Nanobody mutations against a TonB C-terminal domain protein

The target is a TonB C-terminal domain-containing protein from the Klebsiella/Raoultella group.

Target sequence: MKIPIILLAVALAGCSARPVNTIKFPDRAYQYGVYGTVHVQYDVSNDGRIENIVVNDDDEGFFTKQIVNDMKHWRLEKGHPKKAQKLIVAFERDRVRAKGGFLEN

Starting nanobody, numbered sequentially along the chain: QVQLVESGGGLVQTGDSLRLSCAASGRSLSTSAMGWFRQAPGKERELVAAISWGGDTTYYADFAKGRFTISRDNAKNMLYLRMSSLKPEDTAVYYCAATDENVISTNREWYDYWGQGTQVTVSS

Computed backbone of the complex, before any changes:
């Protein structure tokens, strides 16, 4: 007797379904036409989660809450912890760009 | 719900050291990032140093690097700033700050809780 592969695939997809590793443009900043570049440092835990966030250069405070809330949902490869990773997040008129490894990536 | 009380400020000479303390009380202080800000007359409040809840991540403003050390004692709910090689430019009111999250930001608006400040005056 066979359990349908669809049920197993749905369960695996559900378990592996992850939030998108992005940062959205904050609604308030978008409404006011506020753009900018924010520097972020973070660690990656053994579970692939983001920890120890440091946010710099958000002088008017429009971006930090969005960055923190979105990065809490990031899921990276498990088993590869990292320290002091750098991220530059550029909030532009029609997109948000995120660069890791500032000089190399 | 969270109260922060600074102490240890005062009048000192150029080159002296001071240790500021901040006693935190209330609920939900676990997992909070904390920091020290300062405000000199006519200037905006600026971050001096910040520390994560676990103590393993710190941030220092450029003027503080090499002269100031932030630390915390979570068992006592205390935050410290040891200031050495003090200069007249360090004259300011120093504020203890905390947020509900374990996230450091250089922007003062990130922090939800503030002390009333302690004056540090460094004479020539």
């Amino acid at each position: 007797m066979k359990i349908p592969i669809i049920l197993l695939a749905v369960a695996l997809a559900g378990c592996s379904a992850r939030p998108v590793n992005t940062i959205k443009f904050p609604d308030r900043a978008y409404q006011y036409g506020v753009y900018g570049t924010v520097h972020v440092q973070y660690d990656v835990s053994n579970d692939g989660r983001i920890e120890n966030i440091v946010v710099n250069d958000d002088d008017e405070g429009f971006f930090t809450k969005q960055i923190v809330n979105d990065m809490k949902h990031w899921r990276l490869e498990k088993g590869h912890p990292k320290k002091a990773q750098k991220l530059i997040v550029a909030f532009e008129r029609d997109r948000v760009r995120a660069k890791g490894g500032f000089l190399e990536n | 719900q969270v109260q922060l009380v600074e102490s240890g400020g005062g009048l000192v000479q150029t080159g002296d050291s001071l240790r500021l303390s901040c006693a935190a009380s209330g609920r939900s202080l676990s997992t909070s990032a904390m920091g020290w800000f300062r405000q000199a007359p006519g200037k905006e409040r600026e971050l001096v140093a910040a520390i994560s809840w676990g103590g393993d991540t710190t941030y220092y403003a450029d003027f503080a690097k090499g002269r100031f050390t932030i630390s915390r004692d979570n068992a006592k709910n205390m935050l410290y700033l040891r200031m050495s090689s003090l200069k007249p430019e360090d004259t300011a009111v120093y504020y203890c700050a905390a947020t509900d999250e374990n996230v450091i930001s250089t922007n003062r608006e990130w922090y939800d809780y503030w002390g009333q400040g302690t004056q540090v005056t460094v004479s020539s």

Nothing was measured in the lab, so every structure and outcome here is a computed prediction.

1. T106D changed a CDR3 threonine that made a backbone-to-backbone hydrogen bond with the target's Val55 and lay against its Asn56, hydrogen bonding there too. The variant ranked far worse than the starting design and could not be placed reliably on the target. The new carboxylate would have sat beside the target's acidic run from Asp57 to Glu60, so repulsion may have contributed.

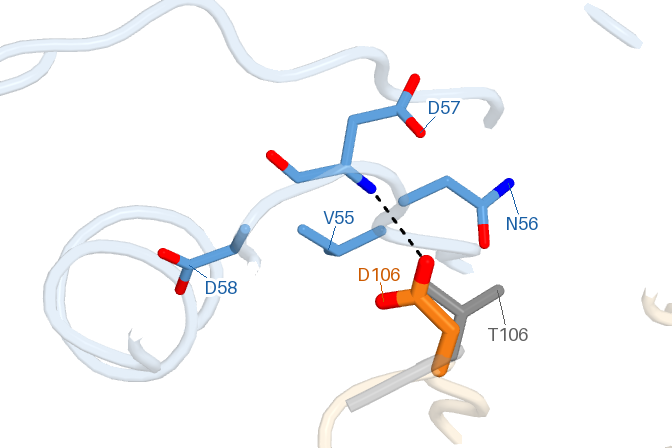
T106D near the target's Val55, Asn56, Asp57 and Asp58, with the old side chain gray, the new one orange and target residues blue. Dashes in these pictures mark polar contacts in a single prediction; only those that persist from model to model count as bonds in the text.

2. T57I replaced a CDR2 threonine that rested against the target's Asn52. Predicted binding was much weaker, and the nanobody's position became uncertain. Isoleucine keeps the branched shape but trades the hydroxyl for extra hydrocarbon, probably a poor match for a polar neighbor.

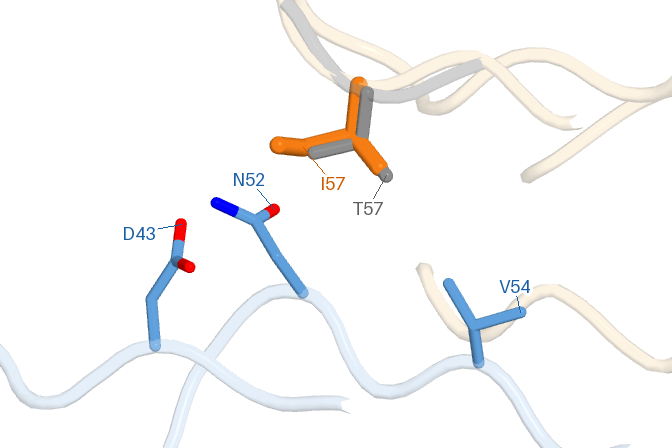
T57I with the target's Asp43, Asn52 and Val54.

3. In CDR3, I104A shortened a residue whose backbone hydrogen bonded to that of the target's Ile53 and Val55, while its side chain covered Val54. This was a large predicted loss, with no dependable arrangement of the complex. Alanine can make the same backbone bonds, so the likelier cause was the missing hydrophobic contact, perhaps with isoleucine's preference for an extended chain.

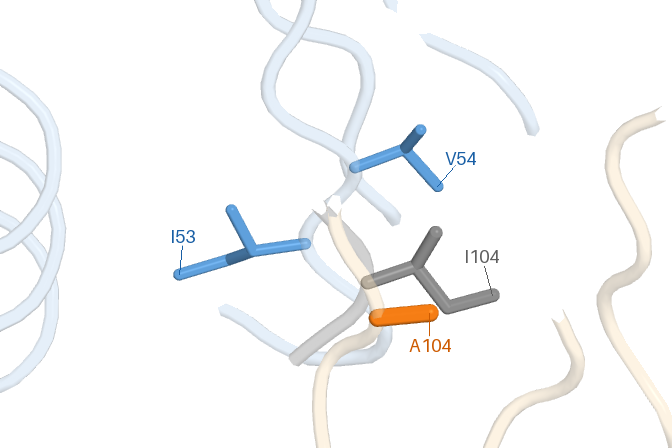
I104A overlaid on the earlier design's pose, with the target's Ile53 and Val54.

4. S105K put lysine at the next CDR3 position, where serine only grazed the target's Val55 and Thr64. The variant ranked far lower and found no convincing fit. Light contact need not mean spare room, and a long side chain may have had nowhere to go between the target's strand and helix.

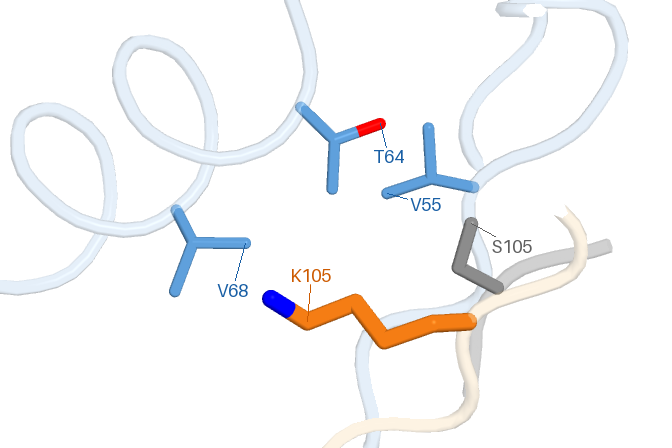
S105K overlaid on the earlier design's pose, with the target's Val55, Thr64 and Val68.

5. S105T added just a methyl group to that serine, next to the target's Val55 and Thr64. It made a much poorer predicted binder, whose placement was unreliable. Since the hydroxyl was retained, the result suggested a site too tight for even one branch.

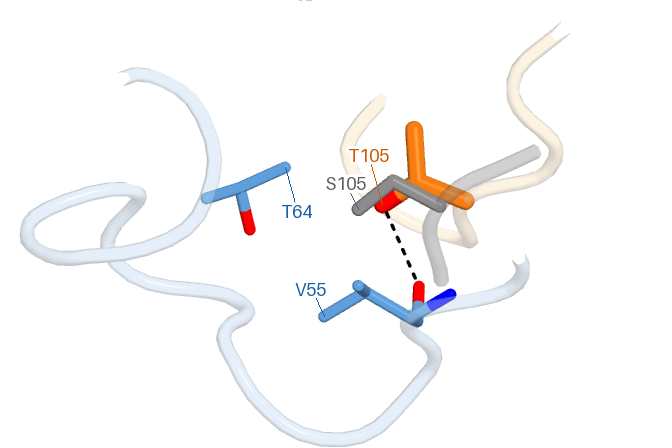
S105T beside the target's Val55 and Thr64.

6. W53G removed a CDR2 tryptophan that had no persistent contact with the target. The ranking was essentially unchanged. Glycine made no lasting contact either, although the nanobody's Tyr59 picked up a hydrogen bond to the target's Asn56. The large ring apparently contributed little to this interface, and the starting design remained the best design so far.

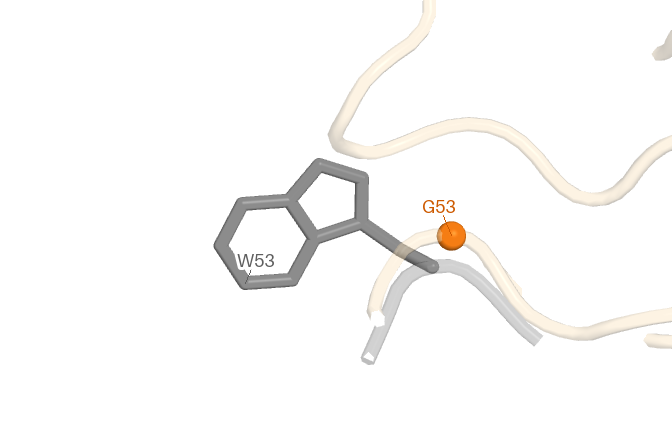
W53G, with no target residue near enough to be drawn.

7. N102Y introduced an aromatic ring into CDR3, where asparagine lightly touched the target's Asn52 and Ile53. The variant ranked far worse, and no trustworthy complex emerged. The old contacts were too slight to explain this, but a compact amide may have suited the local loop shape and polar surface better than tyrosine.

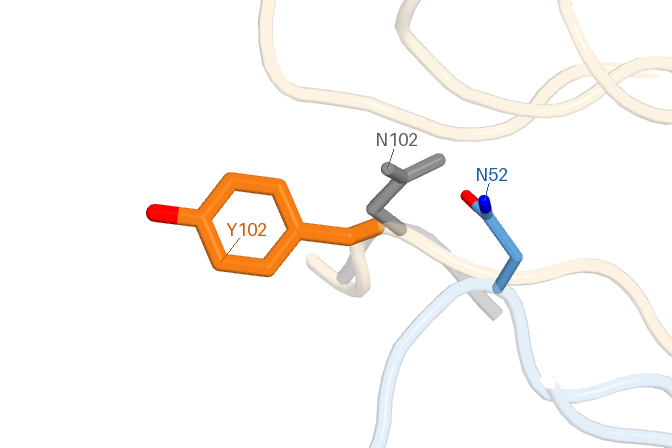
N102Y overlaid on the earlier design's pose, with the target's Asn52.

8. D56N neutralized a CDR2 aspartate that brushed the target's Asn52 and Lys83. The variant ranked better and became the best design so far. The new asparagine had no consistent target contact, but other nanobody residues adjusted: Tyr59 settled against the target's Asn56, and Ser105 nestled against its Thr64 with a hydrogen bond. Meanwhile, Thr106 lost its hydrogen bond to the target's Asn56, and Asn107 lost those to the backbone of the target's Asp58 and Asp59. The benefit therefore seemed indirect, perhaps from carrying less negative charge toward an acidic patch.

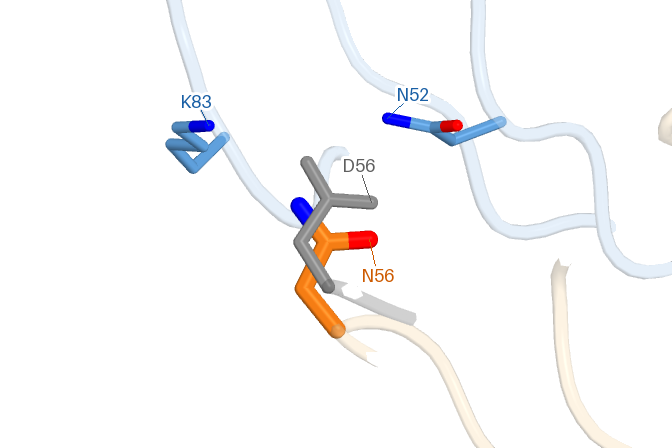
D56N with the target's Asn52 and Lys83.

9. With D56N carried forward, I104D placed a charge on the CDR3 residue that paired with the backbone of the target's Ile53 and Val55 and lay over Val54. Predicted binding was far weaker than for the best design so far, and the docking was uncertain. Like alanine, aspartate lacks the hydrophobic bulk to cover a valine, and shielding its charge from water would probably add a further cost.

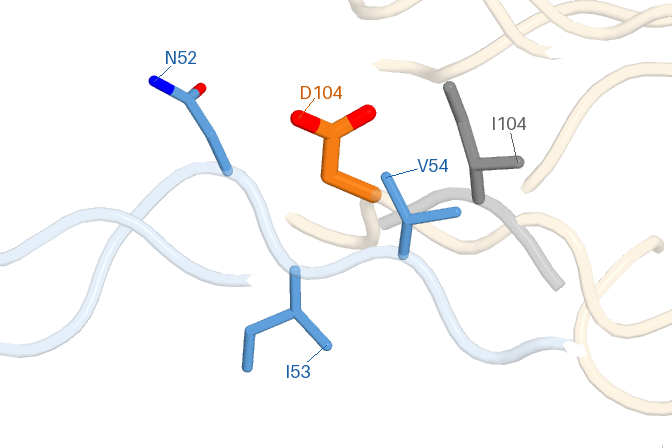
I104D overlaid on the earlier design's pose, with the target's Asn52, Ile53 and Val54.

10. Y59G deleted a CDR2 side chain that lay across the target's Val54 and Asn56 and hydrogen bonded to the latter. The variant ranked much lower, with no well-defined position on the target. The tyrosine had probably worked with the nanobody's Ile104 to cover the target's strand, which glycine cannot do.

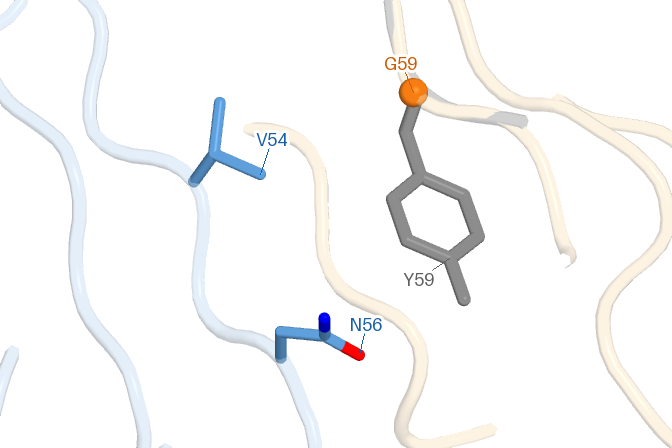
Y59G overlaid on the earlier design's pose, with the target's Val54 and Asn56.

11. Y59N put a short amide in place of the same tyrosine over the target's Val54 and Asn56. A large predicted loss followed, again without a reliable complex. Asparagine can hydrogen bond, but it has neither tyrosine's reach nor its flat surface, so polarity alone was apparently not enough.

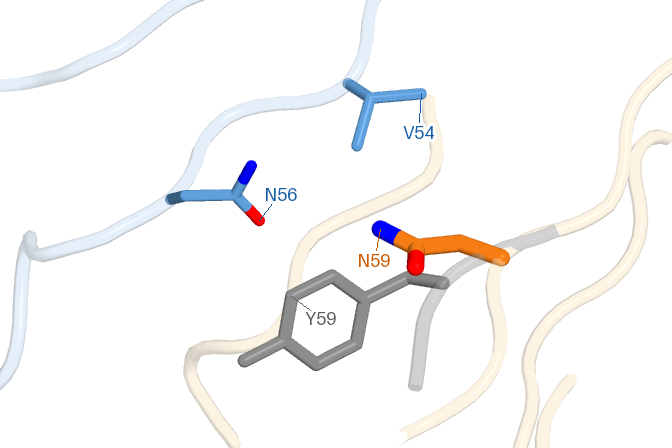
Y59N with the target's Val54 and Asn56.

12. R108L exchanged a CDR3 arginine that only skimmed the target's Asp59. The variant was a much poorer predicted binder. Leucine made no regular contact with the target. The nanobody's Asn107 regained its hydrogen bonds to the backbone of the target's Asp58 and Asp59, but Ser105 lost its hold on the target's Thr64, and Thr106 its bond to the Asp58 backbone. Arginine may have complemented the acidic loop at a distance or helped to position CDR3.

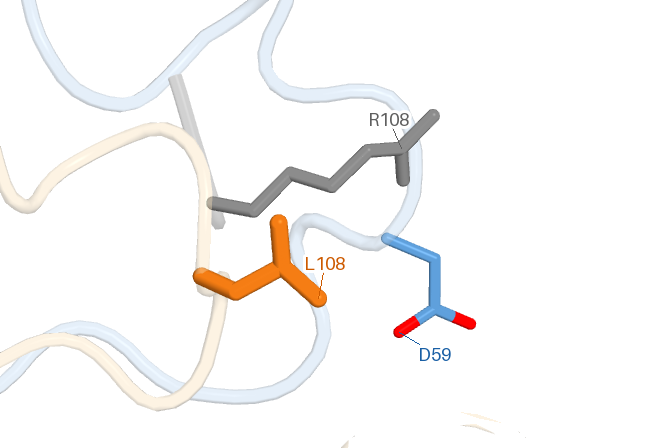
R108L near the target's Asp59.

13. W110A took away the CDR3 tryptophan that rested on Thr64, Lys65 and Val68 of the target's helix. Predicted binding fell sharply, and the nanobody could no longer be placed with any certainty. An indole can span a valine, a threonine methyl and the hydrocarbon stem of a lysine, and alanine presumably left that patch uncovered.

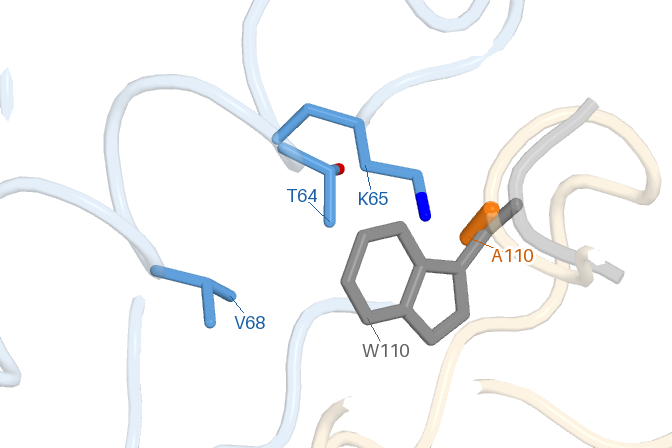
W110A with the target's Thr64, Lys65 and Val68.

14. E101D shortened by one carbon the CDR3 glutamate that formed a salt bridge with the target's Lys72. The variant ranked far worse. Aspartate kept the salt bridge, but the nanobody's Ser105 came away from the target's Thr64, and Tyr59 no longer lay against its Asn56. Contacts seen in the starting design returned, from Thr57, Thr106 and Asn107 to the target's Asn52, Asn56 and Asp58 backbone, respectively. Reaching the lysine with a shorter arm may have pulled the loop into a poorer fit.

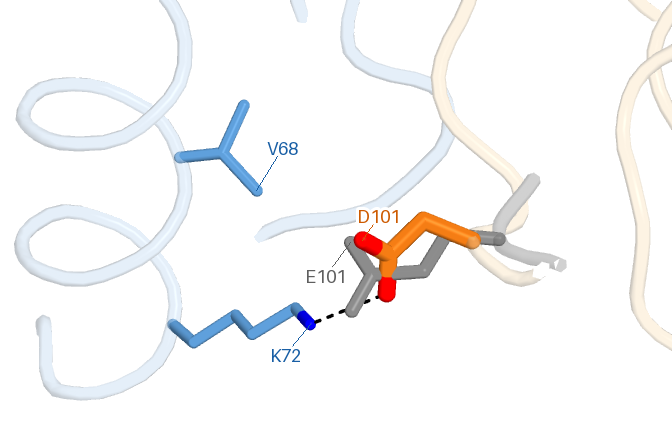
E101D with the target's Val68 and Lys72.

15. N102V offered a small, branched hydrophobe in place of the CDR3 asparagine at the edge of the target's Asn52 and Ile53. It ranked much lower and gave no credible binding arrangement. Valine and tyrosine differ greatly in size, so their shared result pointed more toward loss of the amide, or of asparagine's backbone preferences, than toward crowding alone.

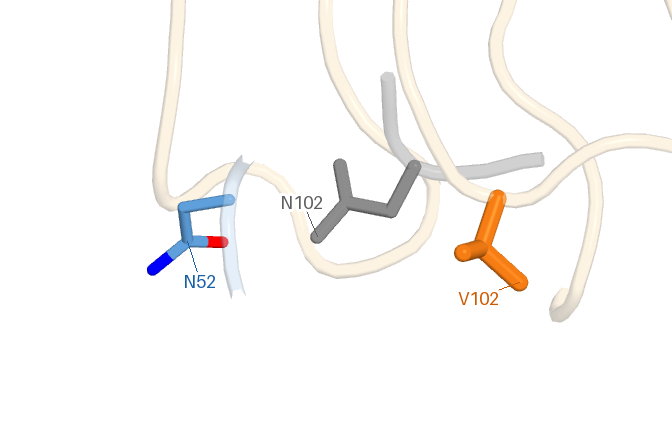
N102V beside the target's Asn52.

16. T106H altered a CDR3 threonine that, in the best design so far, paired with the backbone of the target's Val55 and leaned on its Asn56. It also hydrogen bonded to the target's Asp59 and to the backbone of Asp57 and Asp58. The result was a large predicted loss and an unresolved placement. With both histidine and aspartate faring poorly, charge was unlikely to be the whole explanation. Threonine's short hydroxyl side chain probably fitted this loop in a way neither could reproduce.

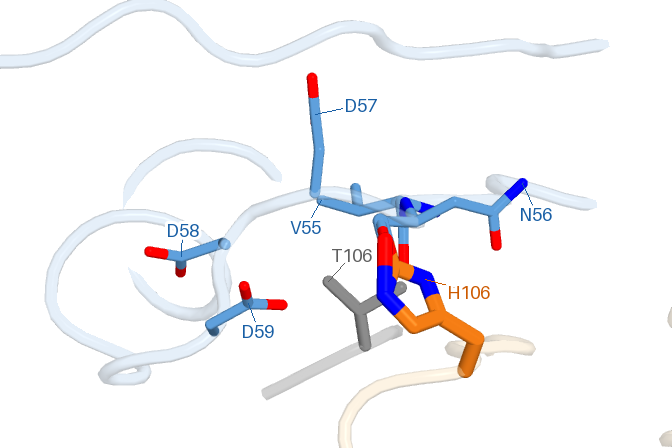
T106H with the target's Val55, Asn56, Asp57, Asp58 and Asp59.

17. S105E replaced the CDR3 serine that now sat against the target's Thr64 and hydrogen bonded to it. Predicted binding was much weaker, with no reliable docking. Positive, neutral and negative replacements had now all ranked far lower, and since each was larger than serine, limited space was the simplest reading.

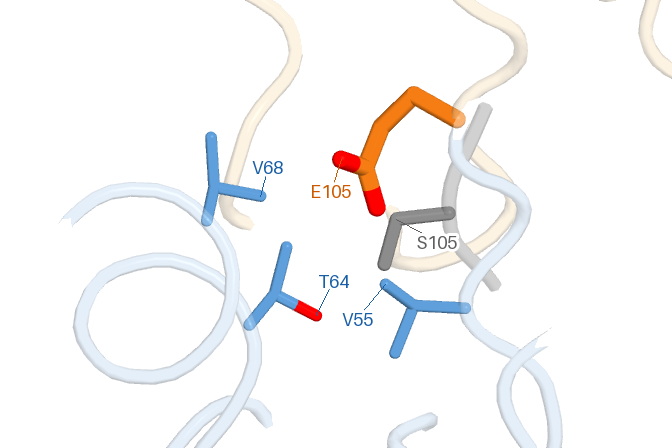
S105E overlaid on the earlier design's pose, with the target's Val55, Thr64 and Val68.

18. N107S trimmed a CDR3 asparagine that lay against the target's Asp58 and Gly61. The variant ranked higher and became the best design so far. Serine made only glancing contact with the target's Asp58, Asp59, Gly61 and Thr64, while the nanobody's Asn102 gained a hydrogen bond to the target's Asn52. The smaller side chain may have let CDR3 seat more comfortably, although its own contacts did not explain the predicted gain.

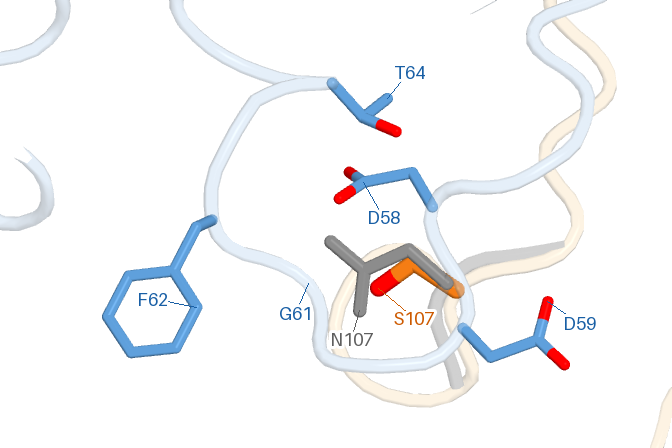
N107S with the target's Asp58, Asp59, Gly61, Phe62 and Thr64.

The best design overall was D56N+N107S, which ranked far better than the start and had a confidently predicted interface.

Final sequence: QVQLVESGGGLVQTGDSLRLSCAASGRSLSTSAMGWFRQAPGKERELVAAISWGGNTTYYADFAKGRFTISRDNAKNMLYLRMSSLKPEDTAVYYCAATDENVISTSREWYDYWGQGTQVTVSS

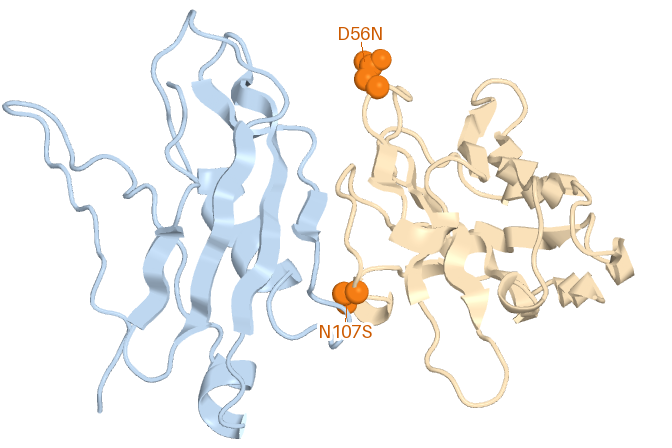
The final complex, with the target pale blue, the nanobody pale orange and the side chains that differ from the start as orange spheres.

Against this target, the predictions favor a CDR3 that pairs its backbone with the target's Ile53 and Val55 through nanobody positions 104 and 106. The target's Val54 and Asn56 are best covered by a substantial hydrophobe at 104 and an aromatic at 59, here isoleucine and tyrosine. Small hydroxyl side chains complete the fit, with Ser105 against the target's Thr64 and Thr106 in its acidic loop.

On the target's helix, the predictions favor a broad ring at nanobody position 110, over Thr64, Lys65 and Val68, and the full length of glutamate at 101 to meet Lys72. The nanobody's Val103 also contacted the target's Ile53 and Val68, and its Glu109 formed a salt bridge with Arg28, though neither position was varied. Around the edges, the preferred nanobody residues are polar: Asn102 and Thr57 near the target's Asn52, a neutral Asn56, a small Ser107, and Arg108 near the acidic loop.

The changes to avoid are enlarging position 105, replacing the threonine at 106, shortening 59, 101, 104 or 110, and putting hydrophobic side chains at 57, 102 or 108. Both predicted gains came from modest mutations beside the main contacts, but several residues that hardly touched the target were also very sensitive to replacement.